The binder covers a largely helical face of a DUF5063 domain-containing protein from Deinococcus, along with some neighboring loops. The surface is rich in aspartates, with aromatic side chains and histidines among them. The binder is a 72-residue miniprotein that meets it with its first and third helices.

Target sequence: MDQQTAQELMTHIVAPAFELFVERRNASLLELDFALLALSNAVSHFPNISDWPDDAESSLDYAVLSAEISRHWPELGLYDLNTGEGLTDHSSEIGDAIDDLADIALDLGRSLEIAHVNVSGAVSQLRFWYDAHWDDHAADLRKHLTWLLNK

Starting binder: QELTAAELKARIRAIMSRFMRALQAGDGAAVGVALREFDEIVDYVRKNFRDNPVLDRFIDRVAPIMRRLLNQ

Here is the predicted structure of the unmutated complex.
Amino acid sequence: MDQQTAQELMTHIVAPAFELFVERRNASLLELDFALLALSNAVSHFPNISDWPDDAESSLDYAVLSAEISRHWPELGLYDLNTGEGLTDHSSEIGDAIDDLADIALDLGRSLEIAHVNVSGAVSQLRFWYDAHWDDHAADLRKHLTWLLNK
Amino acid sequence: QELTAAELKARIRAIMSRFMRALQAGDGAAVGVALREFDEIVDYVRKNFRDNPVLDRFIDRVAPIMRRLLNQ
Repeated sequence: MDQQTAQELMTHIVAPAFELFVERRNASLLELDFALLALSNAVSHFPNISDWPDDAESSLDYAVLSAEISRHWPELGLYDLNTGEGLTDHSSEIGDAIDDLADIALDLGRSLEIAHVNVSGAVSQLRFWYDAHWDDHAADLRKHLTWLLNK
Repeated sequence: QELTAAELKARIRAIMSRFMRALQAGDGAAVGVALREFDEIVDYVRKNFRDNPVLDRFIDRVAPIMRRLLNQ
């Protein structure tokens, strides 16, 4: 992937998704669902494994992101991880929609920081963590959003 | 102690970063250190965070990736 294409992905896909997830800016739950799908589709085509970027210290903090997301997305909370629906007495595994978004946002934000010095490394590291970590978070959250939108 | 699931994920991410950089540099000693650190974290999670499906899935996704990269 050339440097111009990588920069365009960071500018047009990653940065807008980060801003939407963290700041919301009047977005609906439907817009969040669409953004998660669009983000996942885009990142799944990012180049796999390339130069691993330097381990630059991040200014991002999960607790800060989680608090901001929780404040902007009051509809999101705990859910039944197996069904995506609201919790019941029979729920055996519990999902956390704020954790889902915060984990994804942390990876997006770190990718944006890295892109300032190594945009190719930023896109491939984001693809790595998508494959290893948050593709499941995105899928689980989208299942829950479907329930929220149709209840 | 006071380690949360989020702090454990962050530690695993840091271990993976050191592992990837060590592989890229051809530094076998540093690869060995990262692998030992990963094994220690996995043991800690299994002992102290039993029945945590989020951490278990994360570890189960990361561990095969490390193994595959070592065999390259």

None of these binders has been made or assayed, and every structure and outcome is a computed prediction. Each variant is compared with the template, the best design up to that point. Mutated residues always belong to the binder, and the partners they contact belong to the target.

## Variant 1: position 58

The first variant has leucine in place of Phe58, which rests against the target's His133 from the third helix. Predicted affinity rises, and this becomes the template.

Leu58 keeps the His133 contact. Elsewhere, the binder's Lys9 settles against Asp103 and its Pro53 against Leu81, while its Arg21 loses a salt bridge to Asp54. The smaller side chain may let the helices seat more closely.

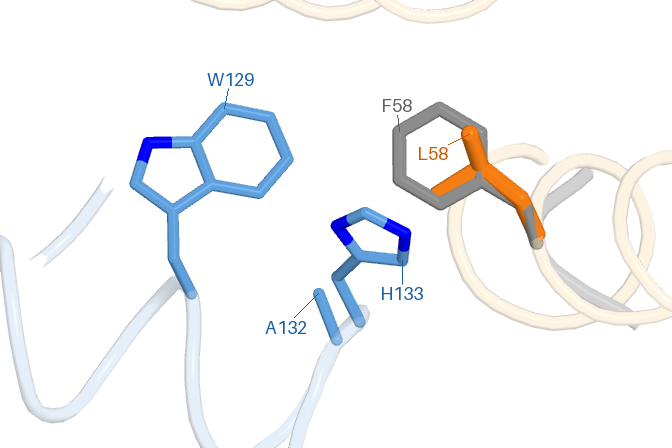
Leucine in place of Phe58 near Trp129, Ala132 and His133, with the old side chain gray, the new one orange and target residues blue. Only one of the repeated predictions is pictured each time, with dashes for its possible hydrogen bonds; only those that persist from model to model count as bonds in the text.

## Variant 2: positions 9 and 21

Two mutations in the first helix come together: histidine in place of Lys9 and asparagine in place of Arg21. Lys9 forms salt bridges with Asp99 and Asp103, while Arg21 lies on Trp52 and pairs with Asp55. The variant ranks far lower and is dropped.

No reliable binding arrangement emerges. Losing positive charge against an acidic surface is a plausible cause, but the two mutations cannot be judged separately.

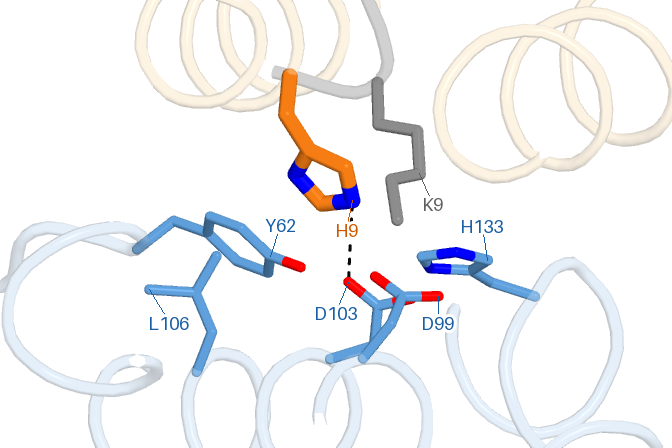
Histidine in place of Lys9, near the target's Asp99, Asp103 and His133.

## Variant 3: position 61

Here the third helix carries histidine in place of Arg61. The arginine hydrogen-bonds to the backbone of Asp131, touches Ala132 and forms a salt bridge with Asp135. The modelled interaction gets weaker, so arginine stays.

His61 contacts Ala132 and hydrogen-bonds to Asp136, but the Asp131 and Asp135 links disappear, as do the contacts of the binder's Pro53. Histidine is probably too short and too weakly charged for this site.

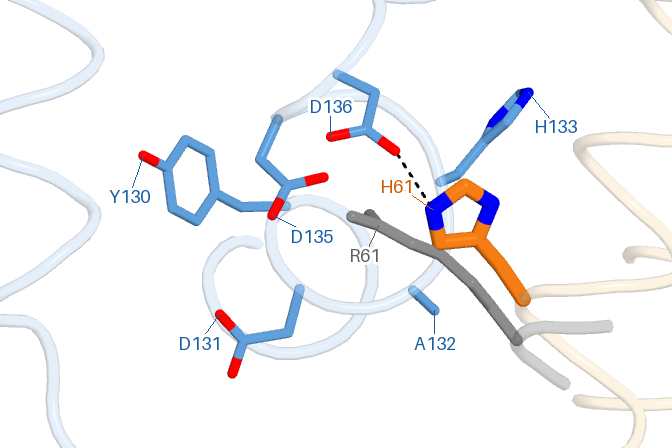
Histidine in place of Arg61, beside target residues Asp131, Ala132, Asp135 and Asp136.

## Variant 4: position 57

One turn back along the helix, the mutation is tyrosine in place of Arg57, whose charge pairs with Asp136 and Asp140. This is a much poorer predicted binder and is set aside.

The complex is too uncertain for its contacts to be read. A neutral ring cannot form salt bridges, which may account for the loss.

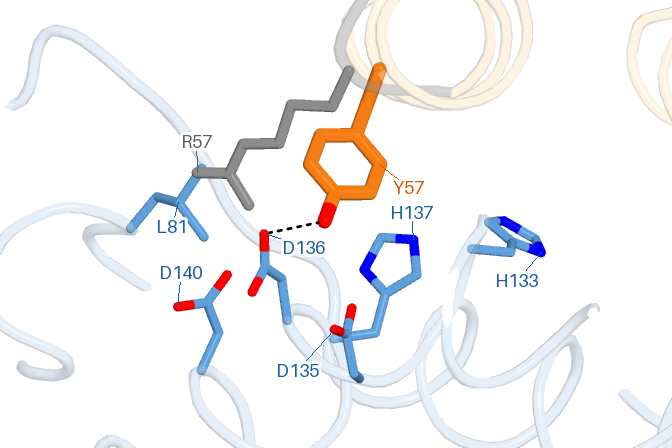
Tyrosine in place of Arg57, with the target's Asp136, His137 and Asp140.

## Variant 5: position 24

This variant puts asparagine in place of Gln24, a first-helix residue that touches Asp51 and hydrogen-bonds to the backbone of Trp52. The mutation is expected to reduce affinity and is not kept.

Asn24 only grazes Trp52. It offers the same amide on a side chain one carbon shorter, so the likely problem is reach.

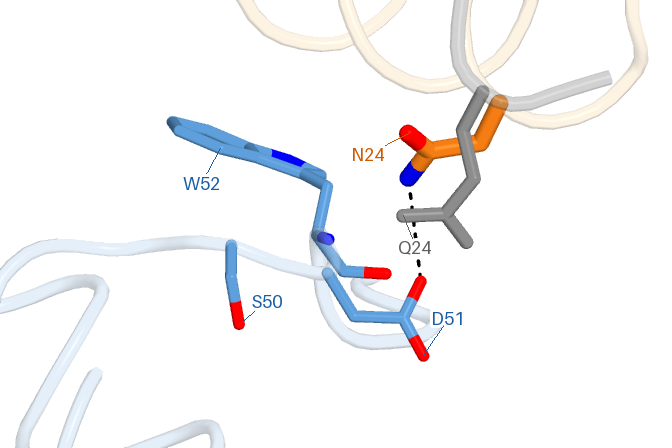
Asparagine in place of Gln24, next to the target's Ser50, Asp51 and Trp52.

## Variant 6: position 54

Next comes glutamine in place of Val54, a third-helix residue that makes only glancing contact with His137. Predicted affinity rises sharply, and the variant takes over as the template.

Gln54 lies against Leu81 and His137 and hydrogen-bonds to Asp140. The longer side chain appears to fill space that valine leaves empty, bringing a hydrogen-bond donor up to an acidic partner.

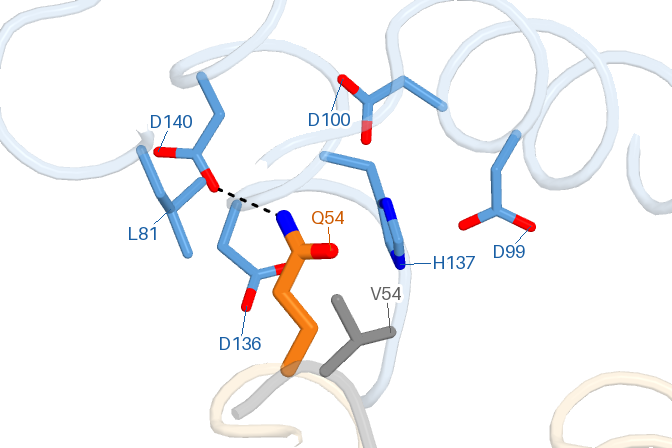
Glutamine in place of Val54, among target residues Leu81, His137 and Asp140.

## Variant 7: position 17

The first helix receives aspartate in place of Ser17, whose hydroxyl hydrogen-bonds to Asp55 in a target loop. The variant ranks lower, and serine remains.

Asp17 hydrogen-bonds to Trp52, and the binder's Arg21 gains a contact with Asp55. However, the new carboxylate sits close to that of Asp55, and their repulsion probably outweighs these gains.

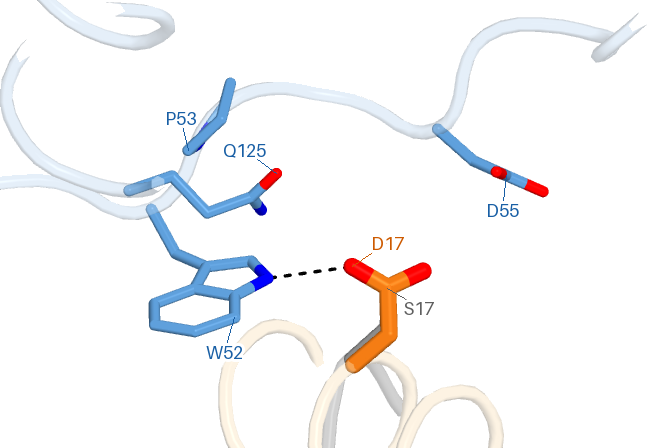
Aspartate in place of Ser17, near the target's Trp52 and Asp55.

## Variant 8: position 9

The mutation is glutamine in place of Lys9, which pairs with Asp99 and Asp103 and also touches His133. The modelled interaction gets much weaker, leaving the template as it is.

Gln9 hydrogen-bonds to His133 but engages neither aspartate. The binder's Ser17 gains a hydrogen bond to Trp52, yet neutral hydrogen bonds seem a poor substitute for the lysine's salt bridges.

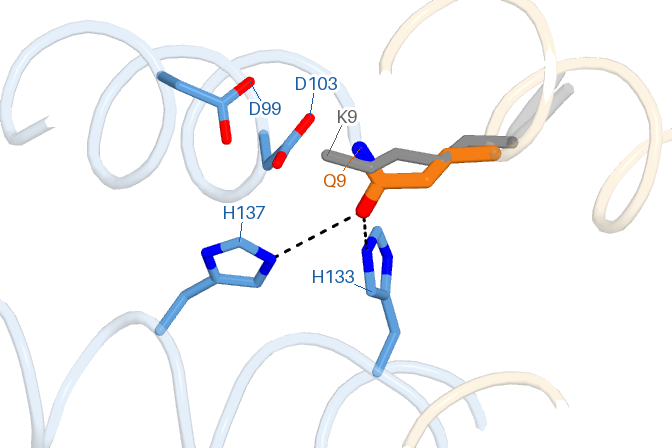
Glutamine in place of Lys9, with target residues Asp99, Asp103 and His133.

## Variant 9: position 21

This variant has tyrosine in place of Arg21, which in the current template lies across the target's Trp52 and Asp54. Predicted affinity falls steeply, and the mutation is discarded.

Tyr21 touches the target's Asp54 but not Trp52, and the binder's Gln24 loses its contact with Asp51. The bulky ring may fit this loop badly, though the contacts only partly explain so large a drop.

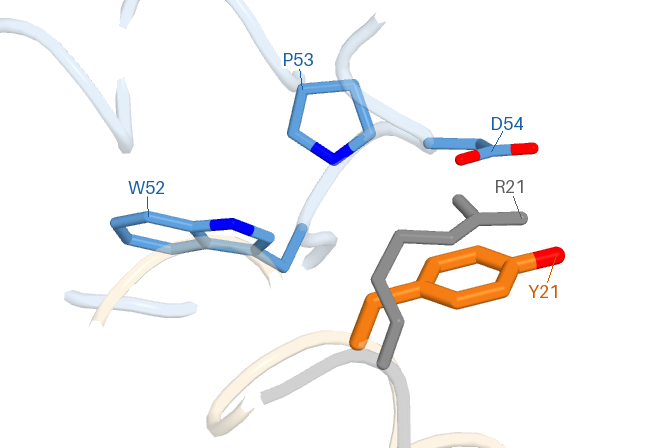
Tyrosine in place of Arg21, beside the target's Trp52, Pro53 and Asp54.

## Variant 10: position 13

The first helix now carries valine in place of Arg13. The arginine forms a salt bridge with Asp107 and rests on Trp129, while lying near the like charge of Arg110. The variant ranks far lower and is not carried forward.

Val13 keeps only the Trp129 contact. It removes the charge conflict, but is presumably too short and nonpolar to engage Asp107.

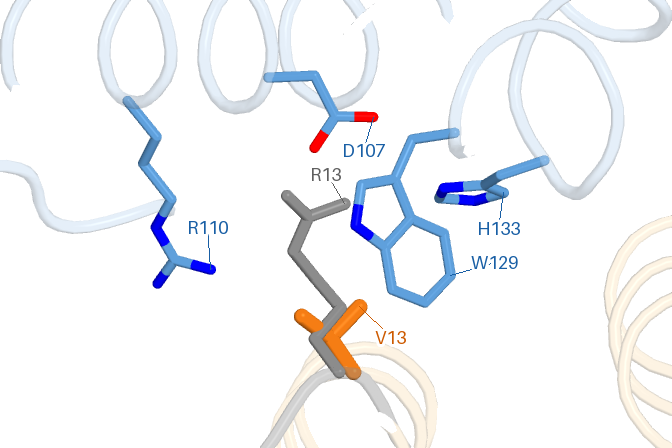
Valine in place of Arg13, near target residues Asp107, Arg110 and Trp129.

## Variant 11: position 13

At the same site comes tyrosine in place of Arg13, again replacing a side chain that binds Asp107 and Trp129 close to Arg110. This is a better predicted binder and becomes the template.

Tyr13 lies against Asp107, Trp129 and His133, and hydrogen-bonds to Asp107 and His133. Elsewhere, the binder's Ser17 gains a bond to Trp52 and its Gln24 loses Asp51. Together with valine, this suggests that the site needs reach and a polar tip more than a positive charge, which Arg110 would repel.

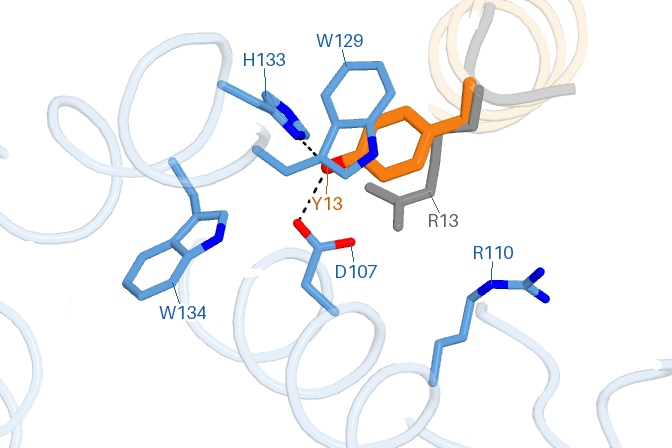
Tyrosine in place of Arg13, among the target's Asp107, Arg110, Trp129 and His133.

## Variant 12: position 54

Here the binder has aspartate in place of Gln54, which contacts Leu81 and His137 and hydrogen-bonds to Asp140. The change is expected to reduce affinity, so glutamine is retained.

The new aspartate hydrogen-bonds to His133 and His137, but brings negative charge close to Asp99 and Asp103. The binder's Lys9 also loses some close contact with Asp103 and His133. Repulsion and shorter reach are the likely costs.

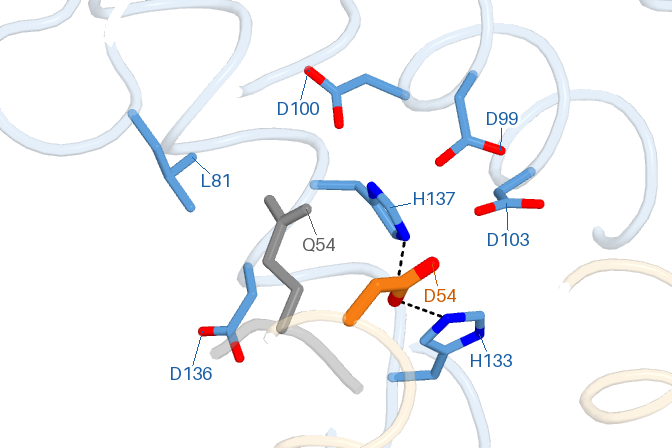
Aspartate in place of Gln54, with target residues Asp99, Asp103, His133 and His137.

## Variant 13: position 57

The mutation is tryptophan in place of Arg57, which in this template leans against Asp136. Predicted affinity falls a long way, and arginine stays.

The model finds no dependable placement for the binder. As with tyrosine here, a rigid, uncharged ring seems ill suited to a spot lined with aspartates.

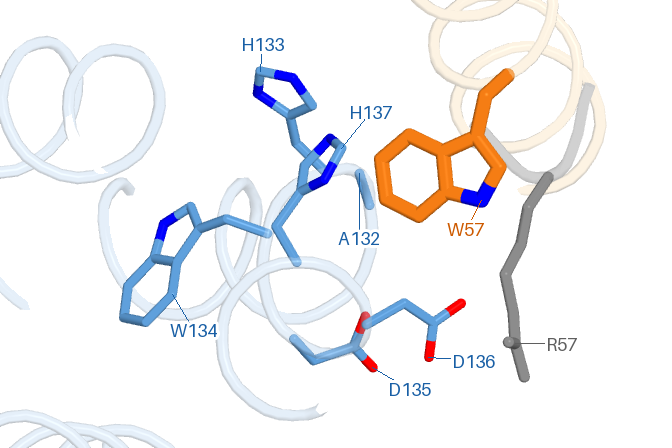
Tryptophan in place of Arg57, near the target's Asp135, Asp136 and His137.

## Variant 14: positions 17 and 57

This variant combines threonine in place of Ser17 with isoleucine in place of Arg57. Ser17 hydrogen-bonds to Trp52 and Asp55, and Arg57 contacts Asp136. The pair ranks far lower, and neither mutation is kept.

How this variant would dock is unresolved. The result resembles the other replacements of Arg57, but threonine's own effect remains unknown.

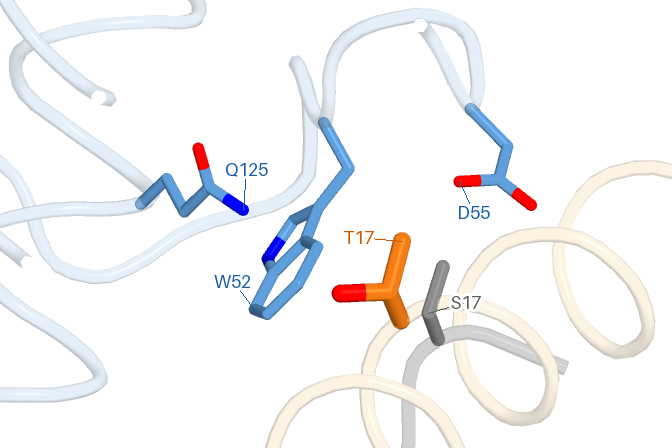
Threonine in place of Ser17, beside target residues Trp52 and Asp55.

## Variant 15: positions 21 and 61

The mutations are histidine in place of Arg21 and lysine in place of Arg61. Arg21 contacts the target's Asp55 and pairs with its Asp54, while Arg61 engages the Asp131 backbone, Ala132 and Asp135. The modelled interaction gets stronger, and both enter the template.

His21 rests on Trp52 and hydrogen-bonds to the backbone of the target's Pro53. Lys61 preserves the arginine's contacts and adds a salt bridge to Asp136, and the binder's Gln54 gains hydrogen bonds to Asp100 and His137. A compact ring may suit the loop and a flexible cation the aspartates, but neither mutation can be credited alone.

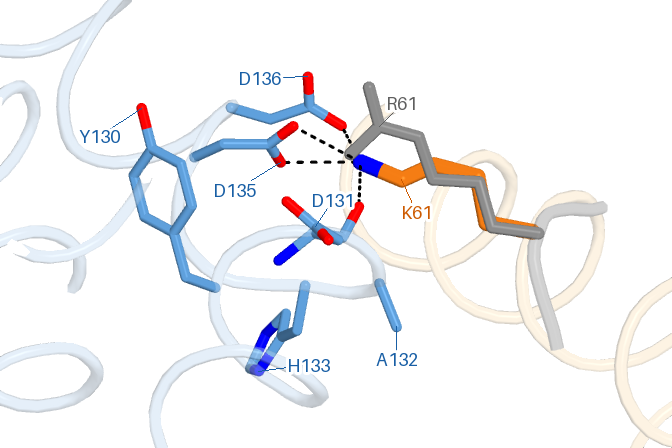
Lysine in place of Arg61, with the target's Asp131, Ala132, Asp135 and Asp136.

## Variant 16: position 9

This variant places proline in place of Lys9, the salt-bridge partner of Asp99 and Asp103. It is a far poorer predicted binder, and lysine remains.

Pro9 touches only His133, and the binder's Tyr13 loses its hydrogen bond to Asp107. As with the other replacements here, the missing charge is the likely cause, and proline may also distort the helix.

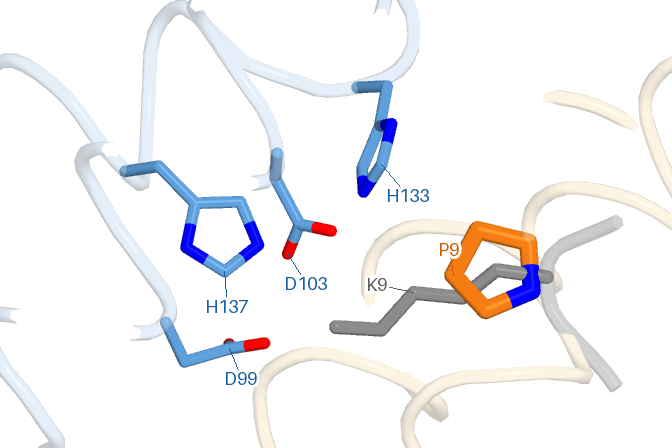
Proline in place of Lys9, near target residues Asp99, Asp103 and His133.

## Variant 17: position 30

The second helix receives glycine in place of Ala30, which has no lasting contact with the target. Predicted affinity is essentially unchanged, and the template stands.

Gly30 also stays clear of the target, which probably explains the indifference.

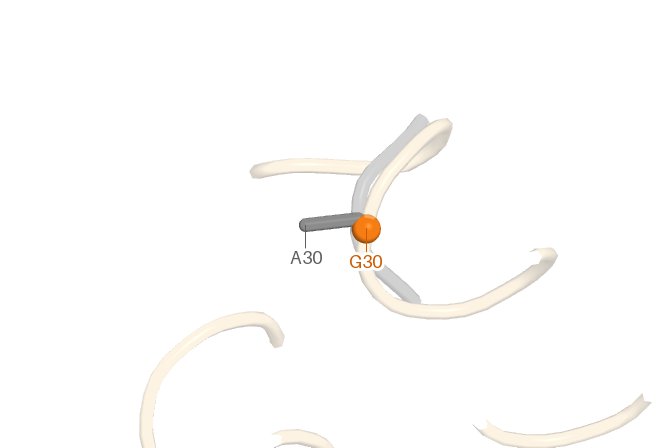
Glycine in place of Ala30, with no target residue close enough to be drawn.

## Variant 18: position 10

The mutation is glutamate in place of Ala10, a first-helix residue with no consistent target partner. The variant ranks about level with the template and is not adopted.

Glu10 forms a salt bridge with Arg110. An exposed ion pair may gain little over contact with water, and the target's surrounding acidity could offset the rest.

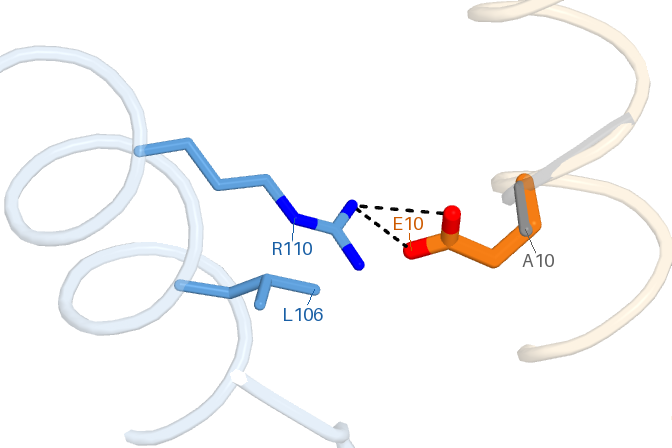
Glutamate in place of Ala10, next to the target's Leu106 and Arg110.

## What the target wants

The best design is variant 15, which carries Tyr13, His21, Gln54, Leu58 and Lys61. It ranks far above the starting binder, and its interface is predicted with confidence.

Final binder: QELTAAELKARIYAIMSRFMHALQAGDGAAVGVALREFDEIVDYVRKNFRDNPQLDRLIDKVAPIMRRLLNQ

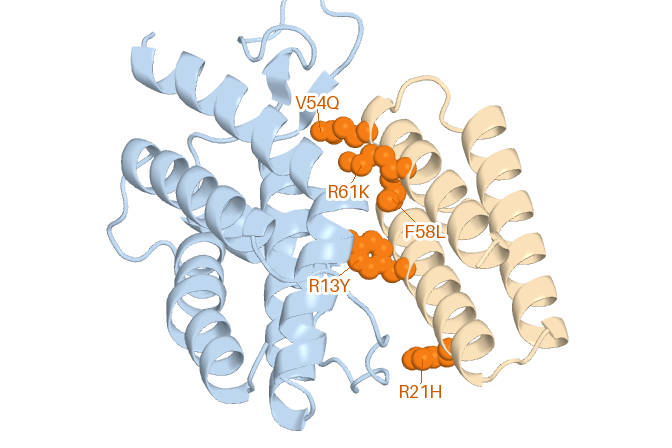
The final complex, with the target pale blue, the binder pale orange and side chains that differ from the start as orange spheres.

The predictions favor long, positive side chains facing the aspartate clusters: binder Lys9 at Asp99 and Asp103, Arg57 at Asp136 and Asp140, and lysine or arginine at position 61 beside Asp135. Between these, they favor neutral residues that both fill space and hydrogen-bond, with Tyr13 reaching Asp107 and His133, and Gln54 reaching Asp100, His137 and Asp140. Leucine is preferred to phenylalanine at position 58.

Along the target's Trp52 loop, the favored binder residues are a small hydroxyl at 17 and the full length of glutamine at 24. Histidine fits at 21, though it is only seen together with Lys61. The binder's Met16, Met20 and Ile65 cover target aromatics among Trp52, Phe128 and Trp129, but are never varied.

The predictions argue against removing the charge at binder positions 9, 57 or 61, placing aspartate at 17 or 54, shortening 13 or 24, and putting tyrosine at 21. An added salt bridge to the target's Arg110 brings no clear predicted benefit.